The target was an EB domain-containing protein from Bursaphelenchus, or possibly one domain of it: MQKLLLLYSAFLCRVWSVWYINQPVQTIIKENCLYECDTTIDCPNGLSCFQASQNSKGCCLNILKPNQTGCFLDEQCTRACSTSYCKKNDDTIGRCACRPGFNFLFGKCWKDCPYFASRKVQMDAVDEDETQCLLNSNDLDFELIGSNRWRRSLEYC

The starting design was a helical minibinder of 86 residues: NSPIQELKKFLKDFLLNVSAAYQQNQDFDKALDPAVFDEFAEKNGISPEIAEAMRELKRAIEDGDWDKVVELYKEAIRLYEESKRQ

Predicted starting complex, target first:
Amino acid sequence: MQKLLLLYSAFLCRVWSVWYINQPVQTIIKENCLYECDTTIDCPNGLSCFQASQNSKGCCLNILKPNQTGCFLDEQCTRACSTSYCKKNDDTIGRCACRPGFNFLFGKCWKDCPYFASRKVQMDAVDEDETQCLLNSNDLDFELIGSNRWRRSLEYC
Amino acid sequence: NSPIQELKKFLKDFLLNVSAAYQQNQDFDKALDPAVFDEFAEKNGISPEIAEAMRELKRAIEDGDWDKVVELYKEAIRLYEESKRQ
Repeated sequence: MQKLLLLYSAFLCRVWSVWYINQPVQTIIKENCLYECDTTIDCPNGLSCFQASQNSKGCCLNILKPNQTGCFLDEQCTRACSTSYCKKNDDTIGRCACRPGFNFLFGKCWKDCPYFASRKVQMDAVDEDETQCLLNSNDLDFELIGSNRWRRSLEYC
Repeated sequence: NSPIQELKKFLKDFLLNVSAAYQQNQDFDKALDPAVFDEFAEKNGISPEIAEAMRELKRAIEDGDWDKVVELYKEAIRLYEESKRQ
């Protein structure tokens, strides 16, 4: 009986956490918005105006680059890097992450890694679709690589 | 270690440290501080042309121009080797 009650309580805490995190984005923004706006000009220096919907007042929020935390809206990420999004696992505040199929390197999201880097699951990733371009010192002997091995990547940041 | 090997190690360590700073969400401007290049050049008696090539490396990393990153690495090595023949 006590083991079943502990398991049931742990299950209910997980269900509650999922329910709380899945609150409408508009509600979360309204509760956490310090400065409302109609346009970016209304915002303090360094902030931009973001609207959760066309019928709502905007909120002054920061633009965030890939791997930076503190986003509520995908648009906070996509304004810096169109191939990123606000990844909100079990939290109300997310982290700008590269979309699946894009790789994190040097603060941007890349469709292909440089030939001197390896595609790997990102450290501290919540799931396996978050990938990075990992550098190794052995791969950085550029003088040993001929010019015909150079590749141009189509970046999306 | 020879001076050329120290330059190669410095450039590799720079790239690894910049990658680690972005991975750890640290201050990107500090990780890409051009003063690191100037200190290295002064300590090792490296010419202004080599120091300028190293500064351009910061810009290529910021732009994601991988061909330029490799080109600047090779250019720094080449300029160093040329400066020692004079």

The site combined an aromatic patch around target F104, F106 and W110 with a hydrophobic stretch through L135, L140 and F142, bordered by acidic D141 and E143. The binder engaged it mainly through helices 1 and 4, with helix 3 reaching F106. Every structure you will meet was computed, and each effect came from a model's assessment of the predicted interface, with nothing measured.

## Trial 1: positions 16 and 70

We begin with L to Y at position 16 and V to Y at position 70, a pair strongly disfavored by the calculation. On helix 1, L16 had rested against target L135, S137 and L140; on helix 4, V70 had met F116 and F142. The variant could not be placed reliably. Either tyrosine may have been too bulky, and the starting design remained the current lead.

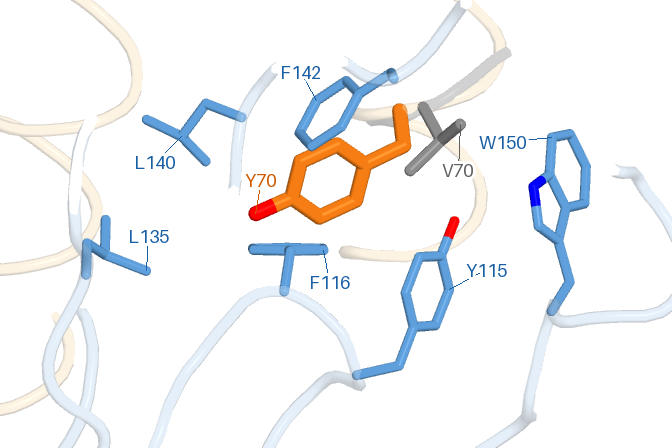
V to Y at position 70, laid onto the earlier pose near target F116 and F142, with the old side chain gray, the new one orange and target residues blue. Each close-up shows one of several predicted models, with close polar atoms joined by dashes; the text goes by what most predictions agree on, which may be fewer bonds.

## Trial 2: position 67

With D to E at position 67, computed binding went down sharply. The binder's D67, on helix 4, had lain against target W150. Glutamate kept the charge and added just one methylene, yet the model found no dependable arrangement. The contacts did not explain so large a response.

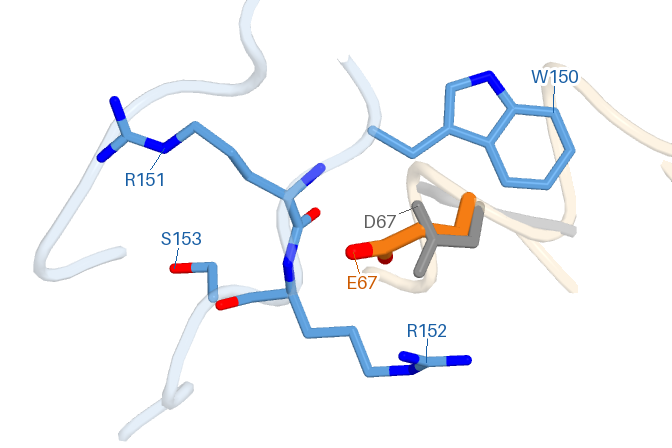
D to E at position 67, laid onto the earlier pose near target W150 and R151.

## Trial 3: positions 12 and 70

The predicted effect of K to R at position 12 with V to T at position 70 was strongly negative. K12, on helix 1, had touched target L140 and formed a salt bridge with D141. The variant's placement was uncertain. Threonine's hydroxyl might have suited the phenylalanines around position 70 poorly, but the bulkier arginine could also have been responsible.

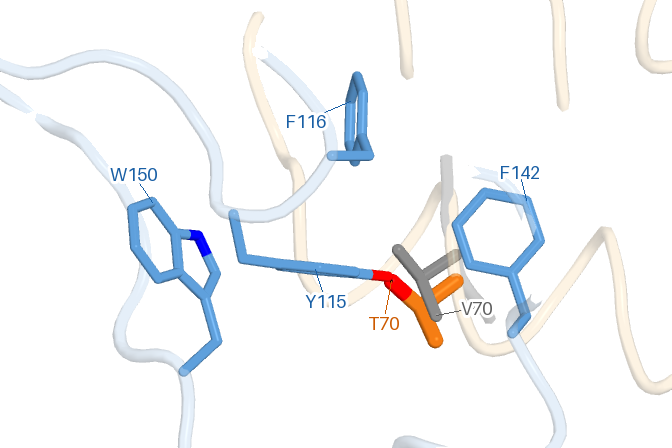
V to T at position 70, with target F116, F142 and W150.

## Trial 4: position 71

Changing E to D at position 71 left computed binding about level, and the current lead stayed. E71, on helix 4, had leaned on target W150, whereas the shorter aspartate only grazed R149. That particular contact with W150 therefore seemed dispensable.

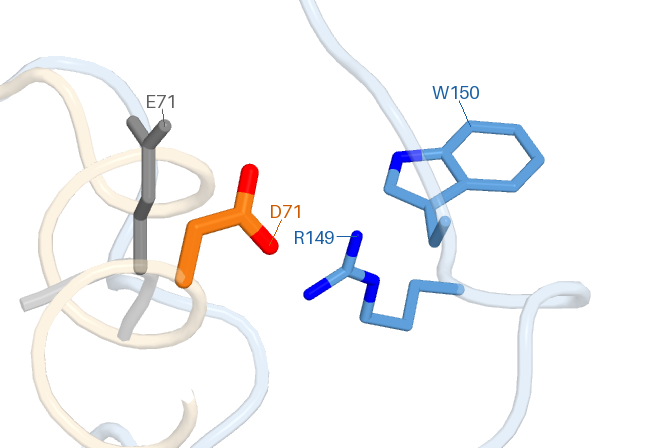
E to D at position 71, with target R149 and W150.

## Trial 5: positions 19 and 69

Next came S to Q at position 19 and V to I at position 69. The calculation favored them, and this became the current lead. S19, on helix 1, had touched target F106 and L135. Glutamine kept both, reached L134 and hydrogen-bonded to the backbone of L135. On helix 4, V69 had only brushed F142, while isoleucine settled against F106. Both longer side chains plausibly filled spare room, though their contributions could not be separated.

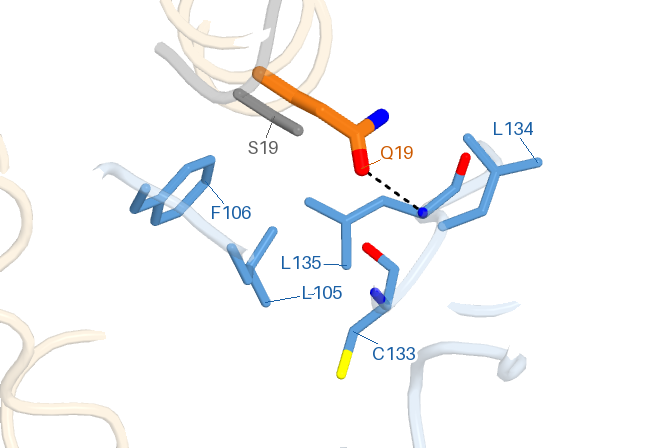
S to Q at position 19, with target F106, L134 and L135.

## Trial 6: positions 22 and 66

Computed binding went up with Y to F at position 22 and W to L at position 66, and both were carried forward. On helix 1, F22 preserved tyrosine's contacts with target F104, F106 and G107 and its backbone hydrogen bond to N67, suggesting that the hydroxyl was unnecessary. On helix 4, leucine kept F106, W110 and P114 but gave up tryptophan's reach to L105, F116 and L154.

Elsewhere, binder K74 gained contact with target E143, while L16 lost S137 and V70 lost F116. Perhaps leucine fitted more comfortably, but the contacts offered no clear explanation, and neither mutation was tested alone.

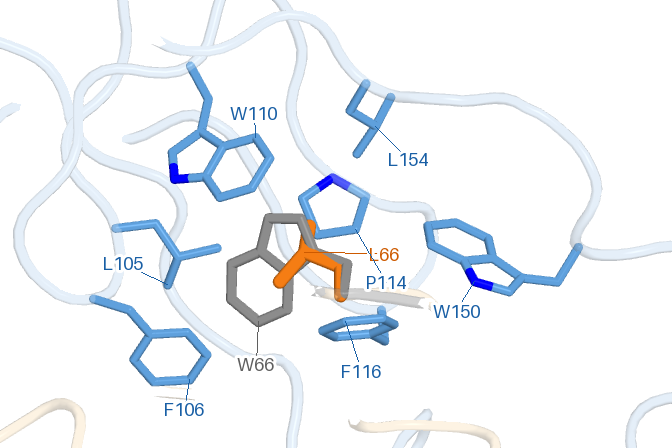
W to L at position 66, with target F106, W110, P114 and F116.

## Trial 7: positions 22 and 61

The calculation heavily disfavored F to I at position 22 combined with I to E at position 61. F22 and I61, the latter on helix 3, had both lain against target F106, and the variant had no trustworthy placement. Losing a flat ring or bringing a charge to this nonpolar patch could each have been costly.

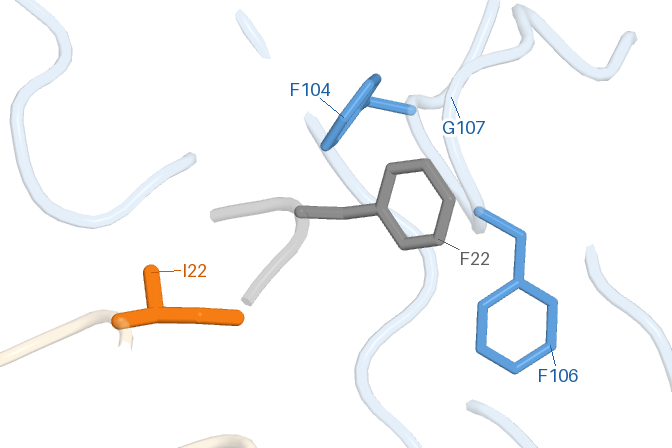
F to I at position 22, laid onto the earlier pose beside target F104, F106 and G107.

## Trial 8: positions 15 and 64

For L to F at position 15 with G to A at position 64, the predicted effect was large and negative. L15, on helix 1, had sat against target F142, and the loop residue G64 had skimmed K108, W110 and Y156. No convincing complex emerged. The ring may have crowded the interface, or the loop may have needed glycine's backbone freedom.

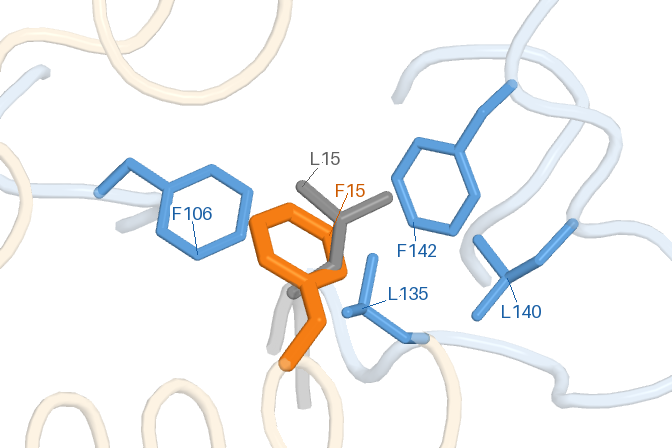
L to F at position 15, with target F106, L140 and F142.

## Trial 9: positions 12 and 73

Mutating K to F at position 12 and Y to A at position 73 sent computed binding far down. Phenylalanine could not replace the lysine's salt bridge to target D141. Alanine removed a helix 4 side chain that had touched F142 and hydrogen-bonded to the backbone of L140. Either loss might have mattered, but the modelled complex was too uncertain to interpret.

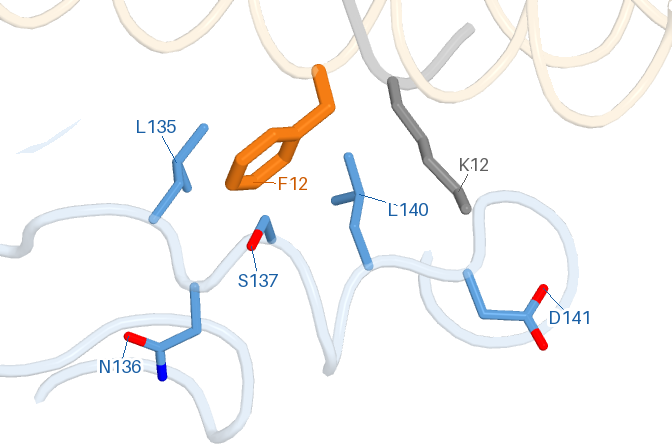
K to F at position 12, with target L140 and D141.

## Trial 10: position 77

On its own, I to R at position 77 was strongly disfavored by the calculation. I77, on helix 4, had made only glancing contact with target E143. You might expect arginine to pair with that acid, but the model could not position the variant with confidence. Isoleucine may have supported the binder's own fold; its slight target contact explained little.

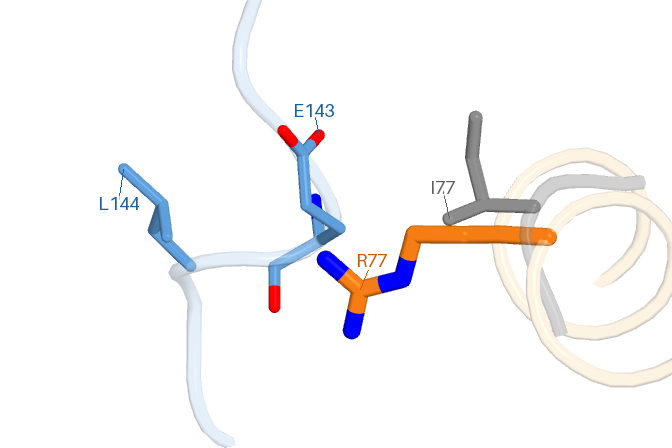
I to R at position 77, laid onto the earlier pose near target E143 and L144.

## Trial 11: positions 26 and 74

Q to G at position 26 and K to R at position 74 had a negative predicted effect, so neither was kept. Position 26, in a loop, had no lasting target contact either way. On helix 4, arginine retained lysine's contact with target F142 and hydrogen bond to the I145 backbone. It added a bond to the F142 backbone and rested against I145, but lost E143.

Binder D67 also gained a salt bridge with target R151, while N25 lost its hydrogen bond to the N67 backbone. A loop loosened by glycine was one possible cause of the decline.

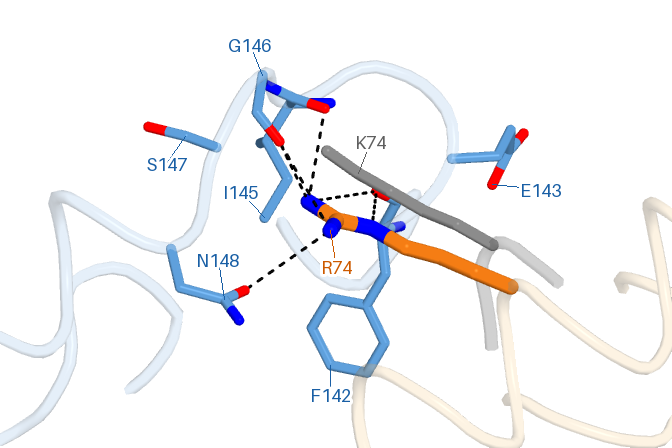
K to R at position 74, with target F142, E143 and I145.

## Trial 12: position 18

With V to A at position 18, computed binding rose, giving us a new current lead. Valine, on helix 1, had pressed against target F106, which alanine scarcely reached. Meanwhile, binder D63 gained a backbone hydrogen bond to target K108, and L66 picked up L105 and W150. Trimming this side chain may have let neighboring parts of the binder seat more closely.

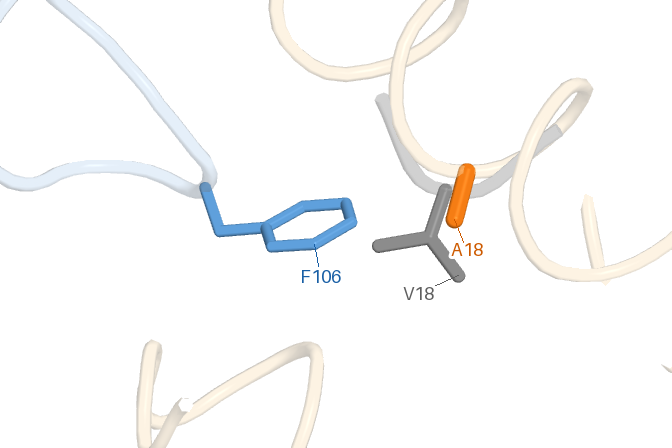
V to A at position 18, with target F106.

## Trial 13: positions 8 and 16

The calculation was essentially indifferent to K to R at position 8 with L to M at position 16, both on helix 1, and the current lead stood. Arginine preserved the salt bridge to target E143. Methionine kept L135 and L140 and added S137, while binder L15 gained L140. Similar chemistry seemed to serve about equally well.

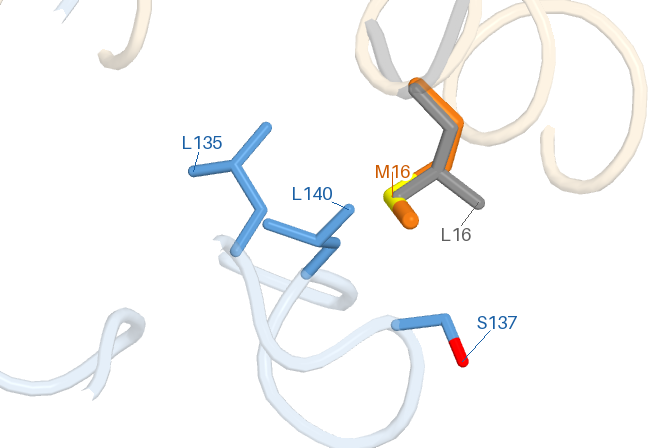
L to M at position 16, with target L135, S137 and L140.

## Trial 14: position 61

Shortening I to V at position 61 made no appreciable predicted difference and was not adopted. Valine still met target F106, although binder D67 lost contact with W150. A slightly smaller hydrophobic side chain apparently sufficed here.

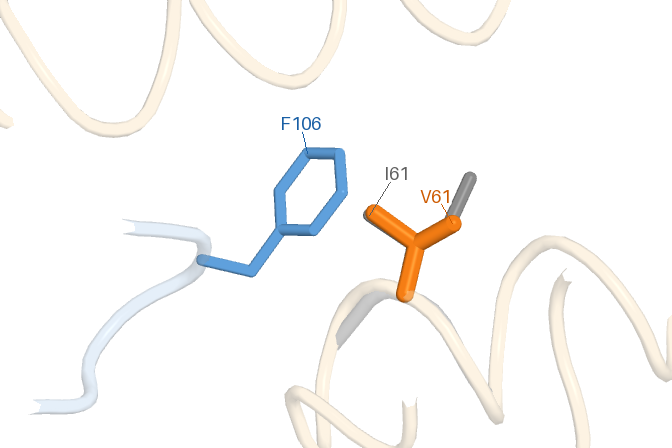
I to V at position 61, with target F106.

## Trial 15: position 66

After L to K at position 66, computed binding fell steeply. Lysine kept target W110 and P114 and reached F116 and L154, but lost L105, F106 and W150. Binder D63 lost its bond to K108 and K74 its contact with E143, although L15 gained L140 and V70 gained Y115. A charge was probably unwelcome in a hydrophobic patch that had accommodated both tryptophan and leucine.

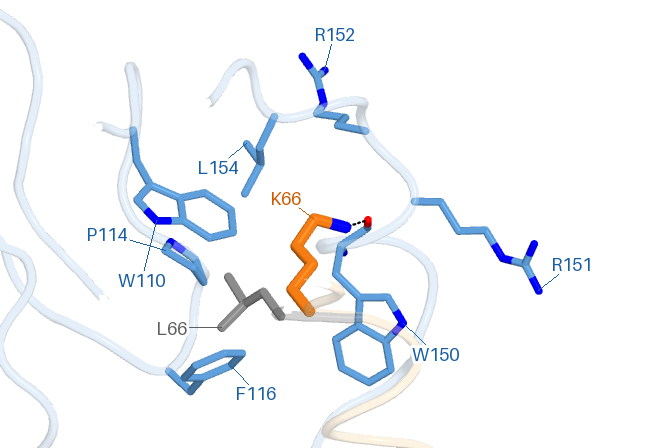
L to K at position 66, with target W110, P114, F116 and L154.

## What the predictions favored

The best design came from trial 12, carrying A18, Q19, F22, L66 and I69. Its predicted binding was far better than the start's, and its interface was modelled with confidence: NSPIQELKKFLKDFLLNAQAAFQQNQDFDKALDPAVFDEFAEKNGISPEIAEAMRELKRAIEDGDLDKIVELYKEAIRLYEESKRQ

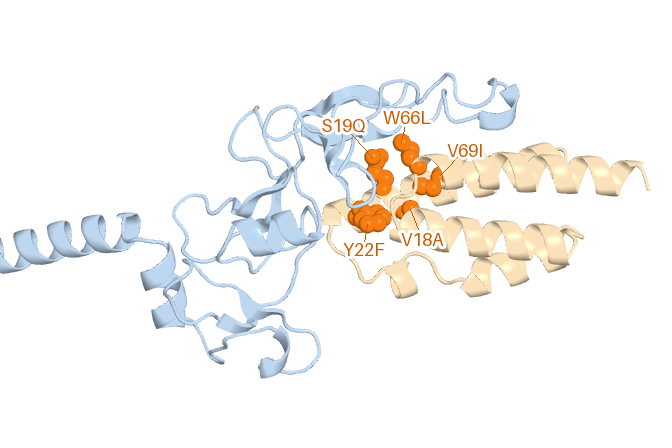
The whole final complex, with the target pale blue, the binder pale orange and the side chains that differ from the start as orange spheres.

So what did this target want? The predictions favored nonpolar side chains around target F106: an aromatic ring at binder position 22, isoleucine or valine at 61, leucine at 66 and isoleucine at 69, with a small alanine at 18. Binder L15, L16, V70 and Y73 covered the stretch through target L135, L140 and F142. Around these sat the polar contacts: Q19 bonded to the backbone of target C133 and L135, Q23 to Q132, and K74 to the I145 backbone, while positive charges at 8 and 12 paired with E143 and D141.

The clearest things to avoid, each disfavored alone, were lysine at 66, glutamate at 67 and arginine at 77. Aromatic rings at 15, 16 or 70, threonine at 70, isoleucine at 22, glutamate at 61 and replacements at 12 or 73 also deserved caution, though each was disfavored only alongside another mutation.